Side-chain swaps in a minibinder against a PqqD family chaperone

The target was a lasso peptide biosynthesis PqqD family chaperone from Actinomycetes, or possibly one domain of it.

Target sequence: MRLRADISVADTDYGQVLLDERTGHYWQLNPTGVVVVRALLDGADEDAAVAALTSSYEVTEDQARQDVSVLVAGLRTAGLVTA

Starting sequence of the 71-residue minibinder: MNLTPEELEREMLKGFIKELKILRKRRIKKLRESGEYSEEELREIEREQEEAIRELEKNGPAGVKKLNYLQ

Structure prediction before any mutation:
């Protein structure tokens, strides 16, 4: 999974901004979302993203898996990533 | 630690708008360099982006599109 080449990213103190350069649409990614996206873009699988969340935040593995699943679906629905 | 949820959302909005403005300027530069748009078209795109920022400032944190689910 990778971001499309025409997606720009900027860091904020509390997450990231994502901008689709083709459409002008934009989204906010909060700190947990940054952790998940970074893990997925580094070639890690969903298990590694879940482990990154559970090691960094007070969340259960089940909640972390749900959050990762929702975020991945959101990235795909928004058209921000390649298959 | 001393920020209320409302104060944190306001700080997030300020940072979000600041970085979005930077990305938006970078986007216009890329569009201009592509040669696909006239200066009039680019000015219209800039106007649309400025209006979107004004709407965010007016509507506050609730107007921000989010991709992460954090409760």
């Amino acid at each position: 999974m990778r971001l499309r080449a025409d997606i720009s990213v900027a860091d904020t103190d509390y997450g990231q901004v994502l901008l689709d350069e083709r459409t002008g649409h934009y989204w906010q990614l909060n700190p947990t979302g940054v952790v998940v996206v970074r893990a997925l873009l580094d070639g890690a699988d969903e298990d590694a993203a879940v482990a990154a969340l559970t090691s960094s935040y007070e969340v259960t593995e089940d909640q972390a898996r749900q959050d990762v699943s929702v975020l991945v679906a959101g990235l795909r629905t928004a058209g921000l990533v390649t298959a | 630690m001393n920020l209320t949820p409302e104060e944190l959302e306001r700080e997030m909005l300020k940072g979000f708008i600041k970085e979005l403005k930077i990305l938006r300027k970078r986007r216009i530069k890329k569009l201009r360099e592509s040669g696909e748009y006239s200066e009039e078209e680019l000015r219209e795109i800039e106007r649309e982006q400025e209006e979107a920022i004004r709407e965010l400032e007016k509507n506050g944190p609730a107007g921000v599109k989010k991709l992460n689910y954090l409760q």

All structures and outcomes described here were computed, and none was confirmed by experiment.

The first candidate carried Y69V in the binder's C-terminal loop, where the tyrosine had only grazed target D67 and V70. The swap was predicted to favor binding, and this candidate became the parent sequence. V69 made backbone hydrogen bonds to target N30 and T32 and nestled against T32, G33, V36, L53 and L71, while binder L70 reached target Y57 and V59. The smaller side chain probably let the loop settle into a site too tight for an aromatic ring.

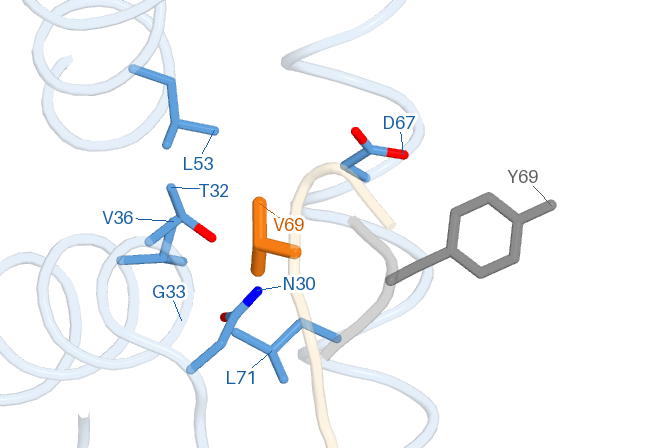
Y69V beside target N30, T32, V36 and L71, with the old side chain gray, the new one orange and target residues blue. Throughout, dashed lines are the polar contacts of just the one model drawn; some don't hold up in repeat predictions, and the text doesn't count them.

P61L altered a loop proline that had no stable contact with the target. The prediction was an improvement on the parent sequence, and the swap was carried forward. L61 only brushed target Q28, but binder R24, V64 and K65 gained contacts with target Y26, while binder E11, L20 and L56 lost packing on target Y14, V17 and Y26, respectively. Lifting proline's backbone constraint may have let the loop sit more favorably.

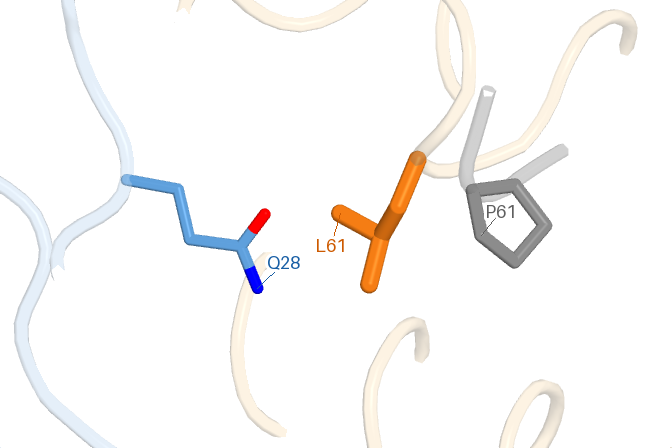
P61L, shown with target Q28.

In helix 1, R27Y replaced an arginine that lay against target L19 and E21 and hydrogen-bonded to the E21 backbone. Built into the parent sequence, it greatly loosened predicted binding and was dropped. The tyrosine touched target L19, E21 and G24 but lacked the hydrogen bond, suggesting that a rigid ring could not stand in for arginine's long, flexible donor.

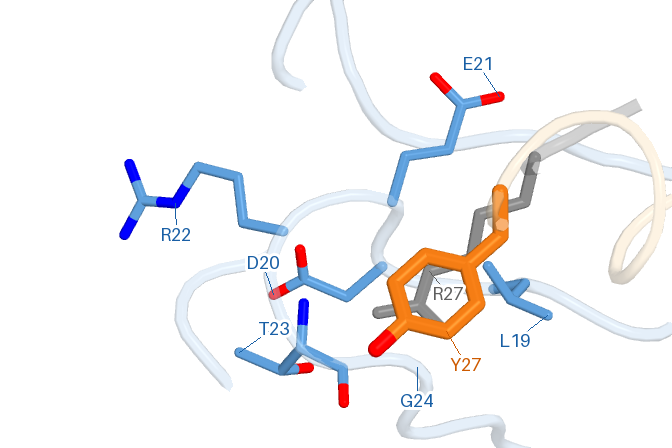
R27Y, shown with target L19 through G24.

K65P/L70G changed two loop residues. Binder K65 had touched target W27 and hydrogen-bonded to the backbones of Y26 and Q28, while binder L70 had rested on target T32, Y57, V59 and D67. With this pair, modelled affinity fell, and neither swap was kept. P65 retained the W27 contact and Q28 bond but lost the bond to Y26, and G70, lacking a side chain, scarcely met the target. Either loss could have been responsible.

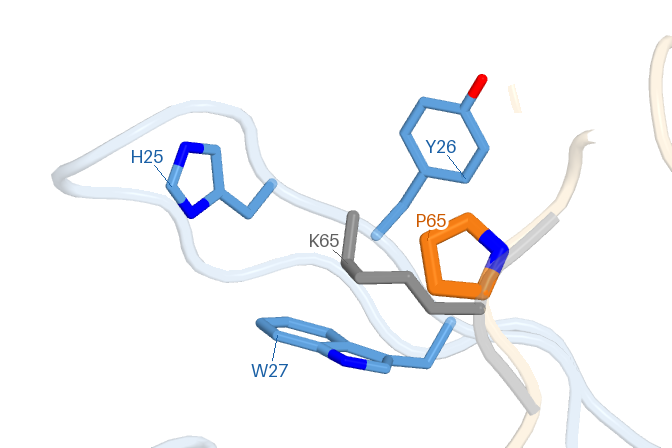
K65P, shown with target H25, Y26 and W27.

V69A trimmed the loop valine seated among target T32, G33, V36, L53 and L71. Relative to the parent sequence, it seemed to leave predicted complex formation unaffected, and valine stayed. Alanine packed only against target T32 but preserved the backbone hydrogen bonds to N30 and T32. The earlier gain at this position therefore probably owed more to seating the backbone than to valine's packing.

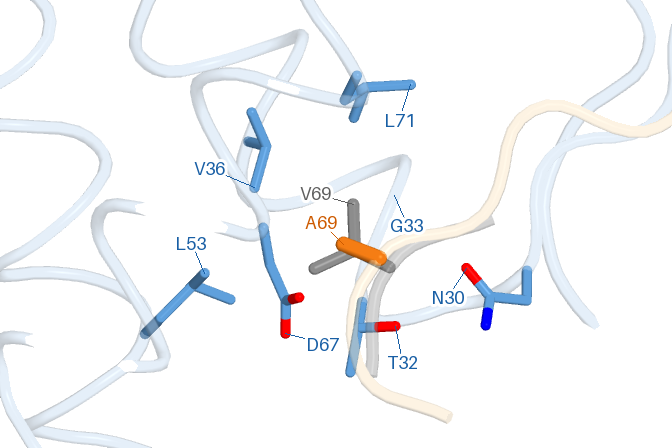
V69A, shown with target N30, T32, V36 and L71.

K30H replaced the helix 1 lysine that formed a salt bridge with target E21. This candidate performed far worse than the parent sequence in the prediction and was set aside. It could not be placed reliably on the target. Histidine is shorter and mostly uncharged at neutral pH, so it presumably could not sustain the salt bridge.

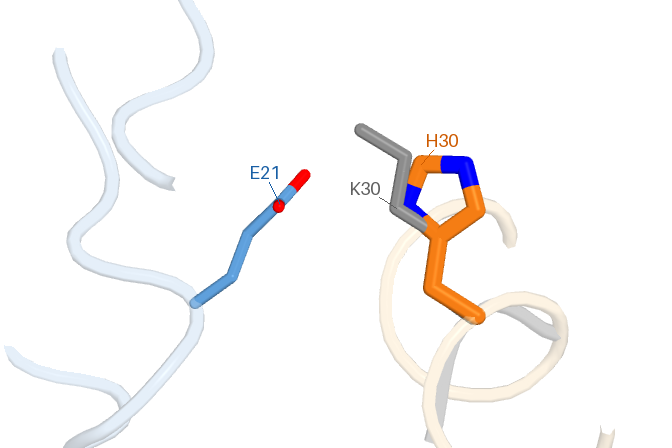
K30H, laid onto the parent sequence's pose beside target E21.

L20F/L70R exchanged a helix 1 leucine touching target Y26 and the loop leucine touching target T32, Y57, V59 and D67. The pair was predicted to disfavor binding strongly and was discarded. F20 contacted target L19 and Y26, while R70 traded the leucine's packing for a hydrogen bond to target Q63 and a salt bridge with D67. These polar contacts may have been poor compensation for nonpolar burial, although the bulk of F20 could also have contributed.

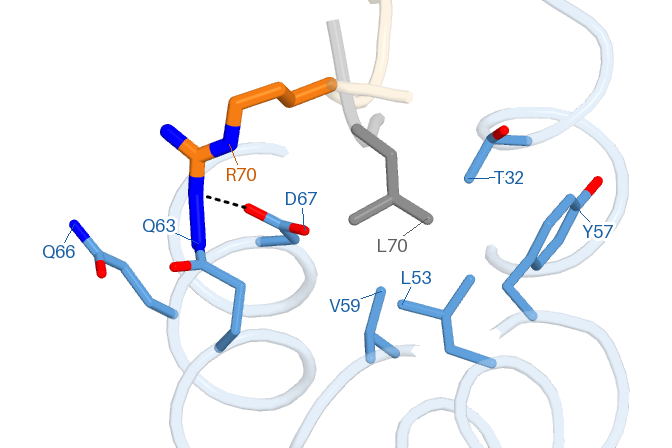
L70R, shown with target T32, Y57, V59, Q63 and D67.

K66Y/V69L modified the loop lysine lying on target Q28 and the valine bonded through its backbone to target N30 and T32. The computed result was a regression, so the parent sequence stood. Y66 still touched target Q28, but L69 lost the backbone bonds, and binder L70 took over the one to target N30. Binder K65 and N68 also lost hydrogen bonds. The larger leucine may have displaced the loop, though its effect was not isolated.

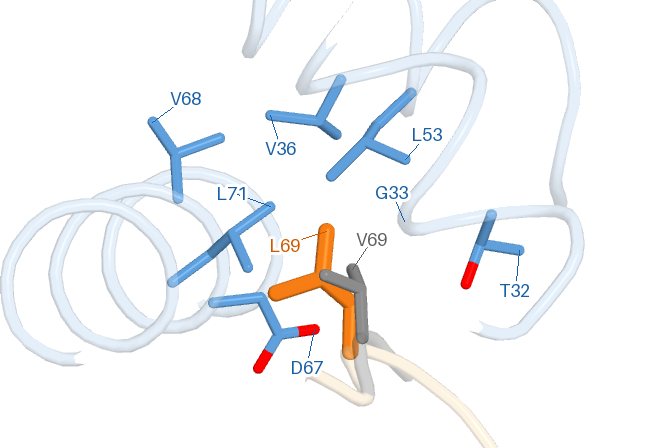
V69L, shown with target T32, G33, V36, D67 and L71.

K30E reversed the charge of the helix 1 lysine paired with target E21. It sharply weakened predicted binding and was rejected. No dependable binding geometry emerged. Repulsion between the glutamates was plausible, and together with the histidine result it pointed to a need for positive charge here.

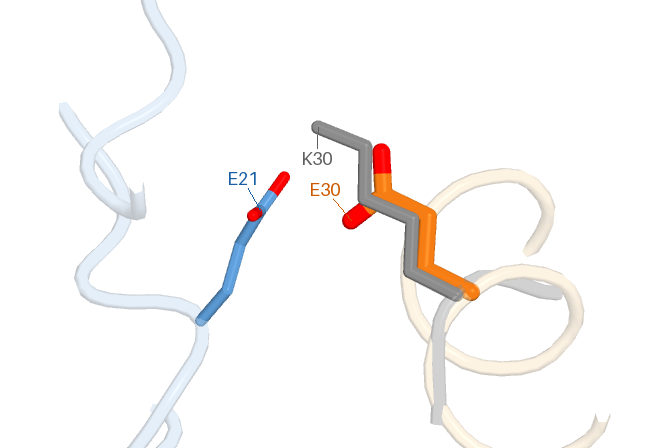
K30E, laid onto the parent sequence's pose beside target E21.

L31S/L67G removed two leucines. Binder L31, in helix 1, had only skimmed target E21, whereas binder L67, in the loop, had contacted target W27, L29, L71 and G74 and paired with the Q28 backbone. Expected affinity fell steeply, and the pair was abandoned. The modelled complex was too uncertain to yield contacts. Loss of the well-packed L67 side chain seemed the likelier cause, but neither swap was tried alone.

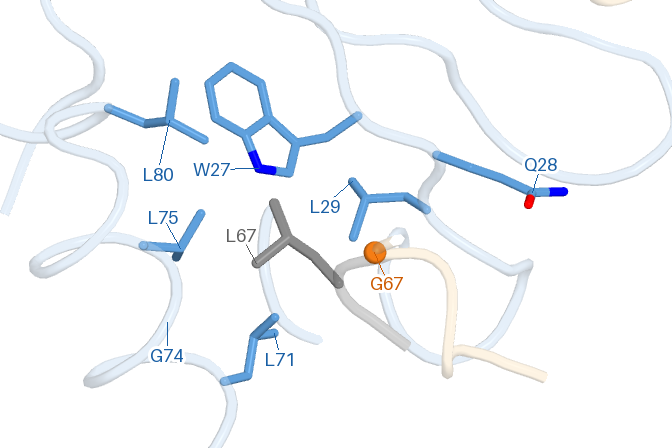
L67G, laid onto the parent sequence's pose near target W27, Q28, L29, L71 and G74.

L23Y enlarged the helix 1 leucine that sat against target S8, V9, A10, V17 and L19. In the model it appeared to disfavor complex formation heavily, and leucine was retained. The binder found no trustworthy placement, perhaps because tyrosine was too large for this closely fitted patch of the target's strands.

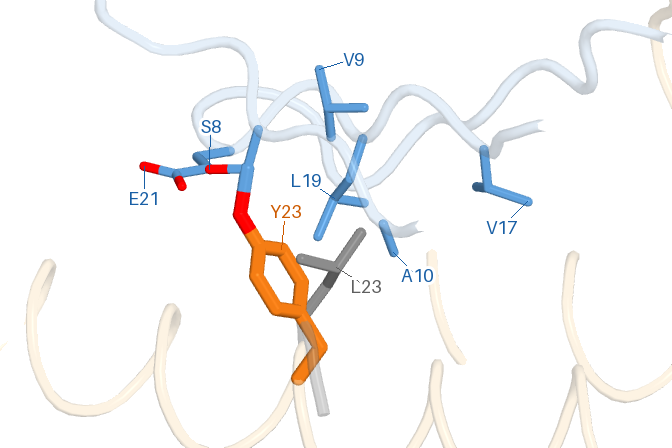
L23Y, shown with target S8, V9, A10, V17 and L19.

L23T/K65T put threonine in place of that same leucine and of the loop lysine running alongside target Y26, W27 and Q28. The candidate was predicted to perform far worse than the parent sequence and went no further. Its position on the target was unresolved. A short, polar, β-branched residue at 23 might both underfill the patch and weaken the helix, but K65T could have shared the blame.

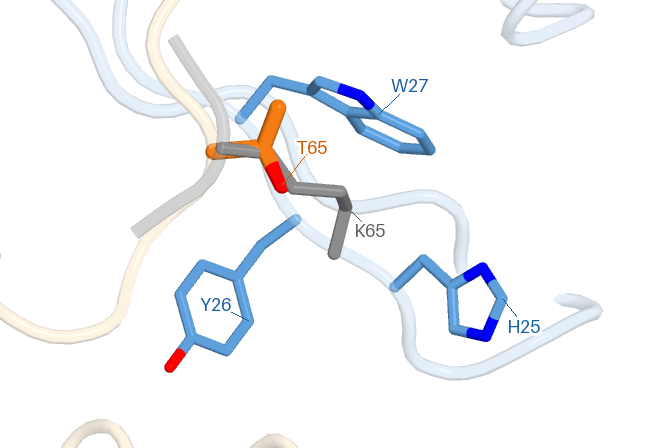
K65T, shown with target H25, Y26 and W27.

E19Q neutralized a helix 1 glutamate resting on target A10 and T12. Its influence on predicted binding was about neutral, and it was not adopted. Glutamine made the same contacts, implying that the charge mattered little here.

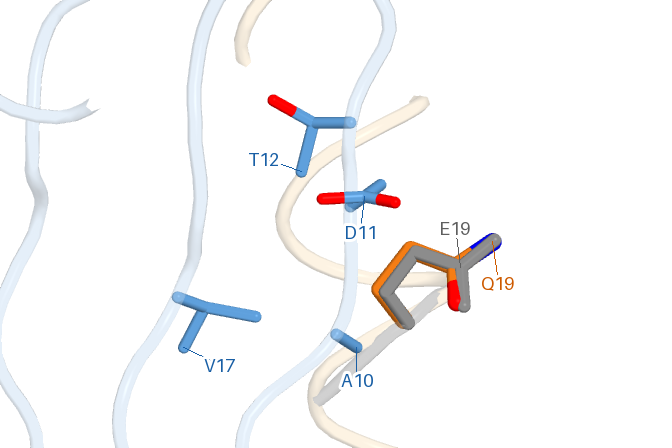
E19Q, shown with target A10, D11, T12 and V17.

F16Y added a hydroxyl to the helix 1 ring lodged against target V17, Y26 and Q28. The prediction was a large step back from the parent sequence, which kept its phenylalanine. Tyrosine touched the same residues, although binder R24 lost contact with target Y26. The contacts did not explain so large an effect; the cost of burying a hydroxyl was one possibility.

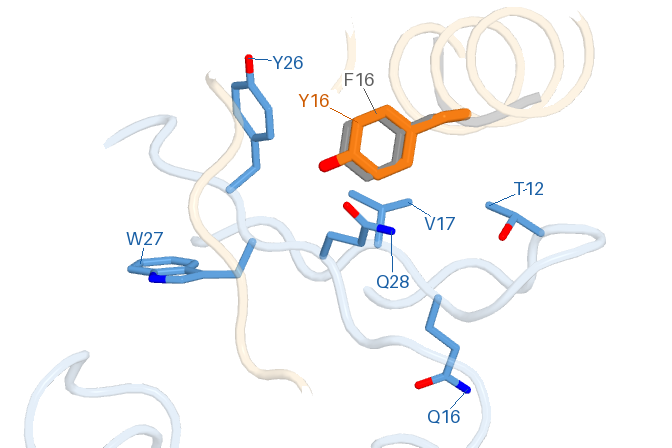
F16Y, shown with target V17, Y26 and Q28.

In helix 2, L56A shortened a leucine in marginal contact with target Y26. Introduced into the parent sequence, it loosened modelled binding and was left out. Alanine's contact with Y26 was similarly marginal, so the interface offered no clear explanation. The leucine may have supported the binder's own fold.

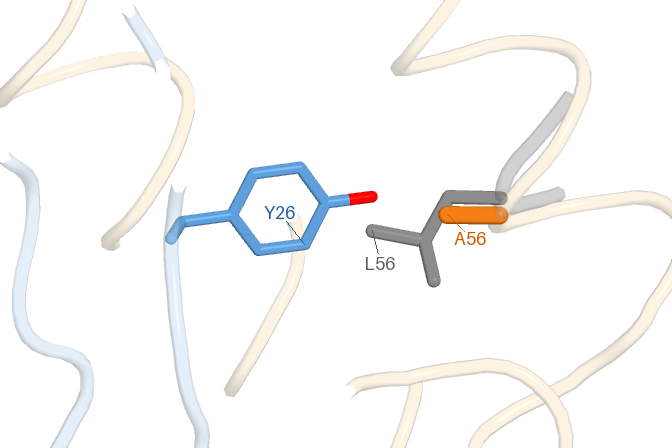
L56A, shown with target Y26.

M1S/R24F changed the N-terminal methionine, which had no lasting target contact, and a helix 1 arginine leaning on target Y26. Predicted affinity rose, and both swaps entered the parent sequence. F24 packed against target L19 as well as Y26, and binder L56 regained its packing on Y26. Because S1 made no stable contact either, the ring's coverage of this nonpolar surface was the likelier, though unisolated, explanation.

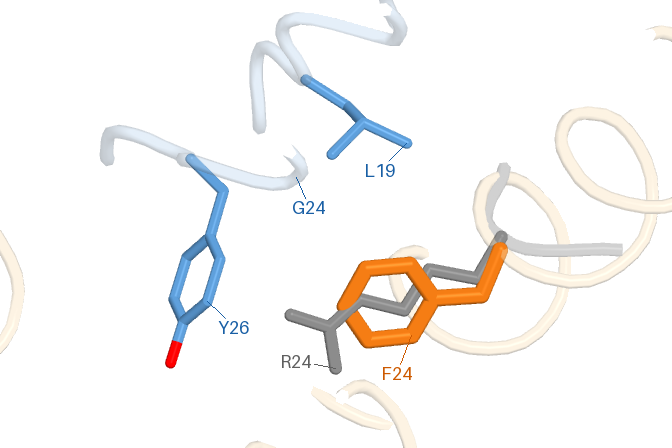
R24F, shown with target L19, G24 and Y26.

L8I/V69T altered the helix 1 leucine on target Y14 and the loop valine seated against target T32, V36, L71 and their neighbors. Computed complex formation seemed essentially unaffected, and the parent sequence was retained. I8 still met target Y14, whereas T69 only lightly touched target N30, T32 and D67. This tolerance fitted a preference for small residues at 69, although the contacts did not show why losing the backbone bonds cost so little.

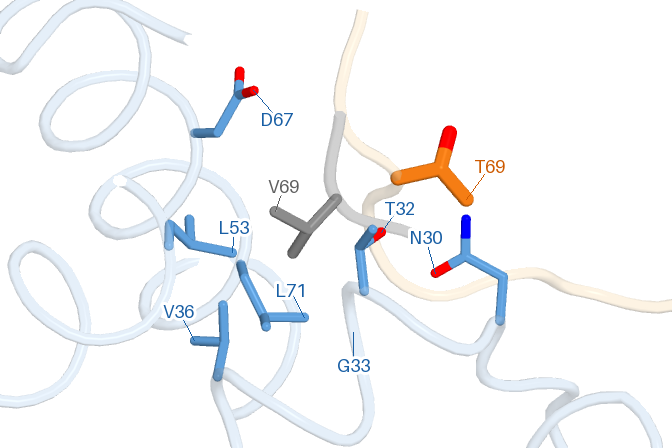
V69T, shown with target N30, T32, V36, D67 and L71.

L20M/A52I involved a helix 1 leucine packed against target Y26 and a helix 2 alanine that hardly reached it. The candidate was predicted to perform on par with the parent sequence and was not taken forward. M20 touched target V17 and Y26, and I52 also met Y26, but binder F24 and L56 lost their packing on that ring. One set of nonpolar contacts had apparently replaced another.

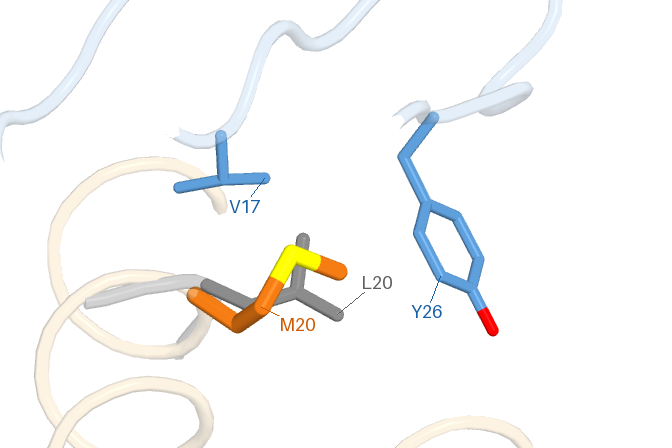
L20M, shown with target V17 and Y26.

The best design overall carried M1S/R24F/P61L/Y69V. Its interface was modelled with confidence, and its predicted binding was far better than that of the starting sequence.

Final sequence: SNLTPEELEREMLKGFIKELKILFKRRIKKLRESGEYSEEELREIEREQEEAIRELEKNGLAGVKKLNVLQ

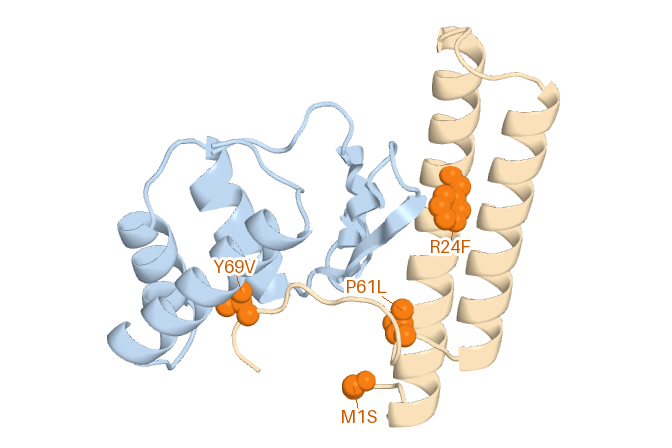
The final complex, with the target pale blue, the binder pale orange and the side chains that differ from the start as orange spheres.

Taken together, the predictions favored a binder that gripped this target with helix 1 and the C-terminal loop. Along the helix, they favored F16 and L23 against the strand surface around target V17, nonpolar residues at 20 and probably 24 near target Y26, and R27 and K30 for a hydrogen bond and a salt bridge to target E21. Binder position 19 did not need its charge, and in helix 2 leucine was preferred to alanine at 56. In the loop, they favored leucine over proline at 61, backbone pairing of K65 and L67 with target Q28, a small residue at 69 (valine, alanine or threonine) and, judging from paired swaps, leucines at 67 and 70. They argued against tyrosine at 16, 23, 27 or 69, against losing the positive charge at 30 and, less certainly, against glycine at 67 or 70 and arginine at 70.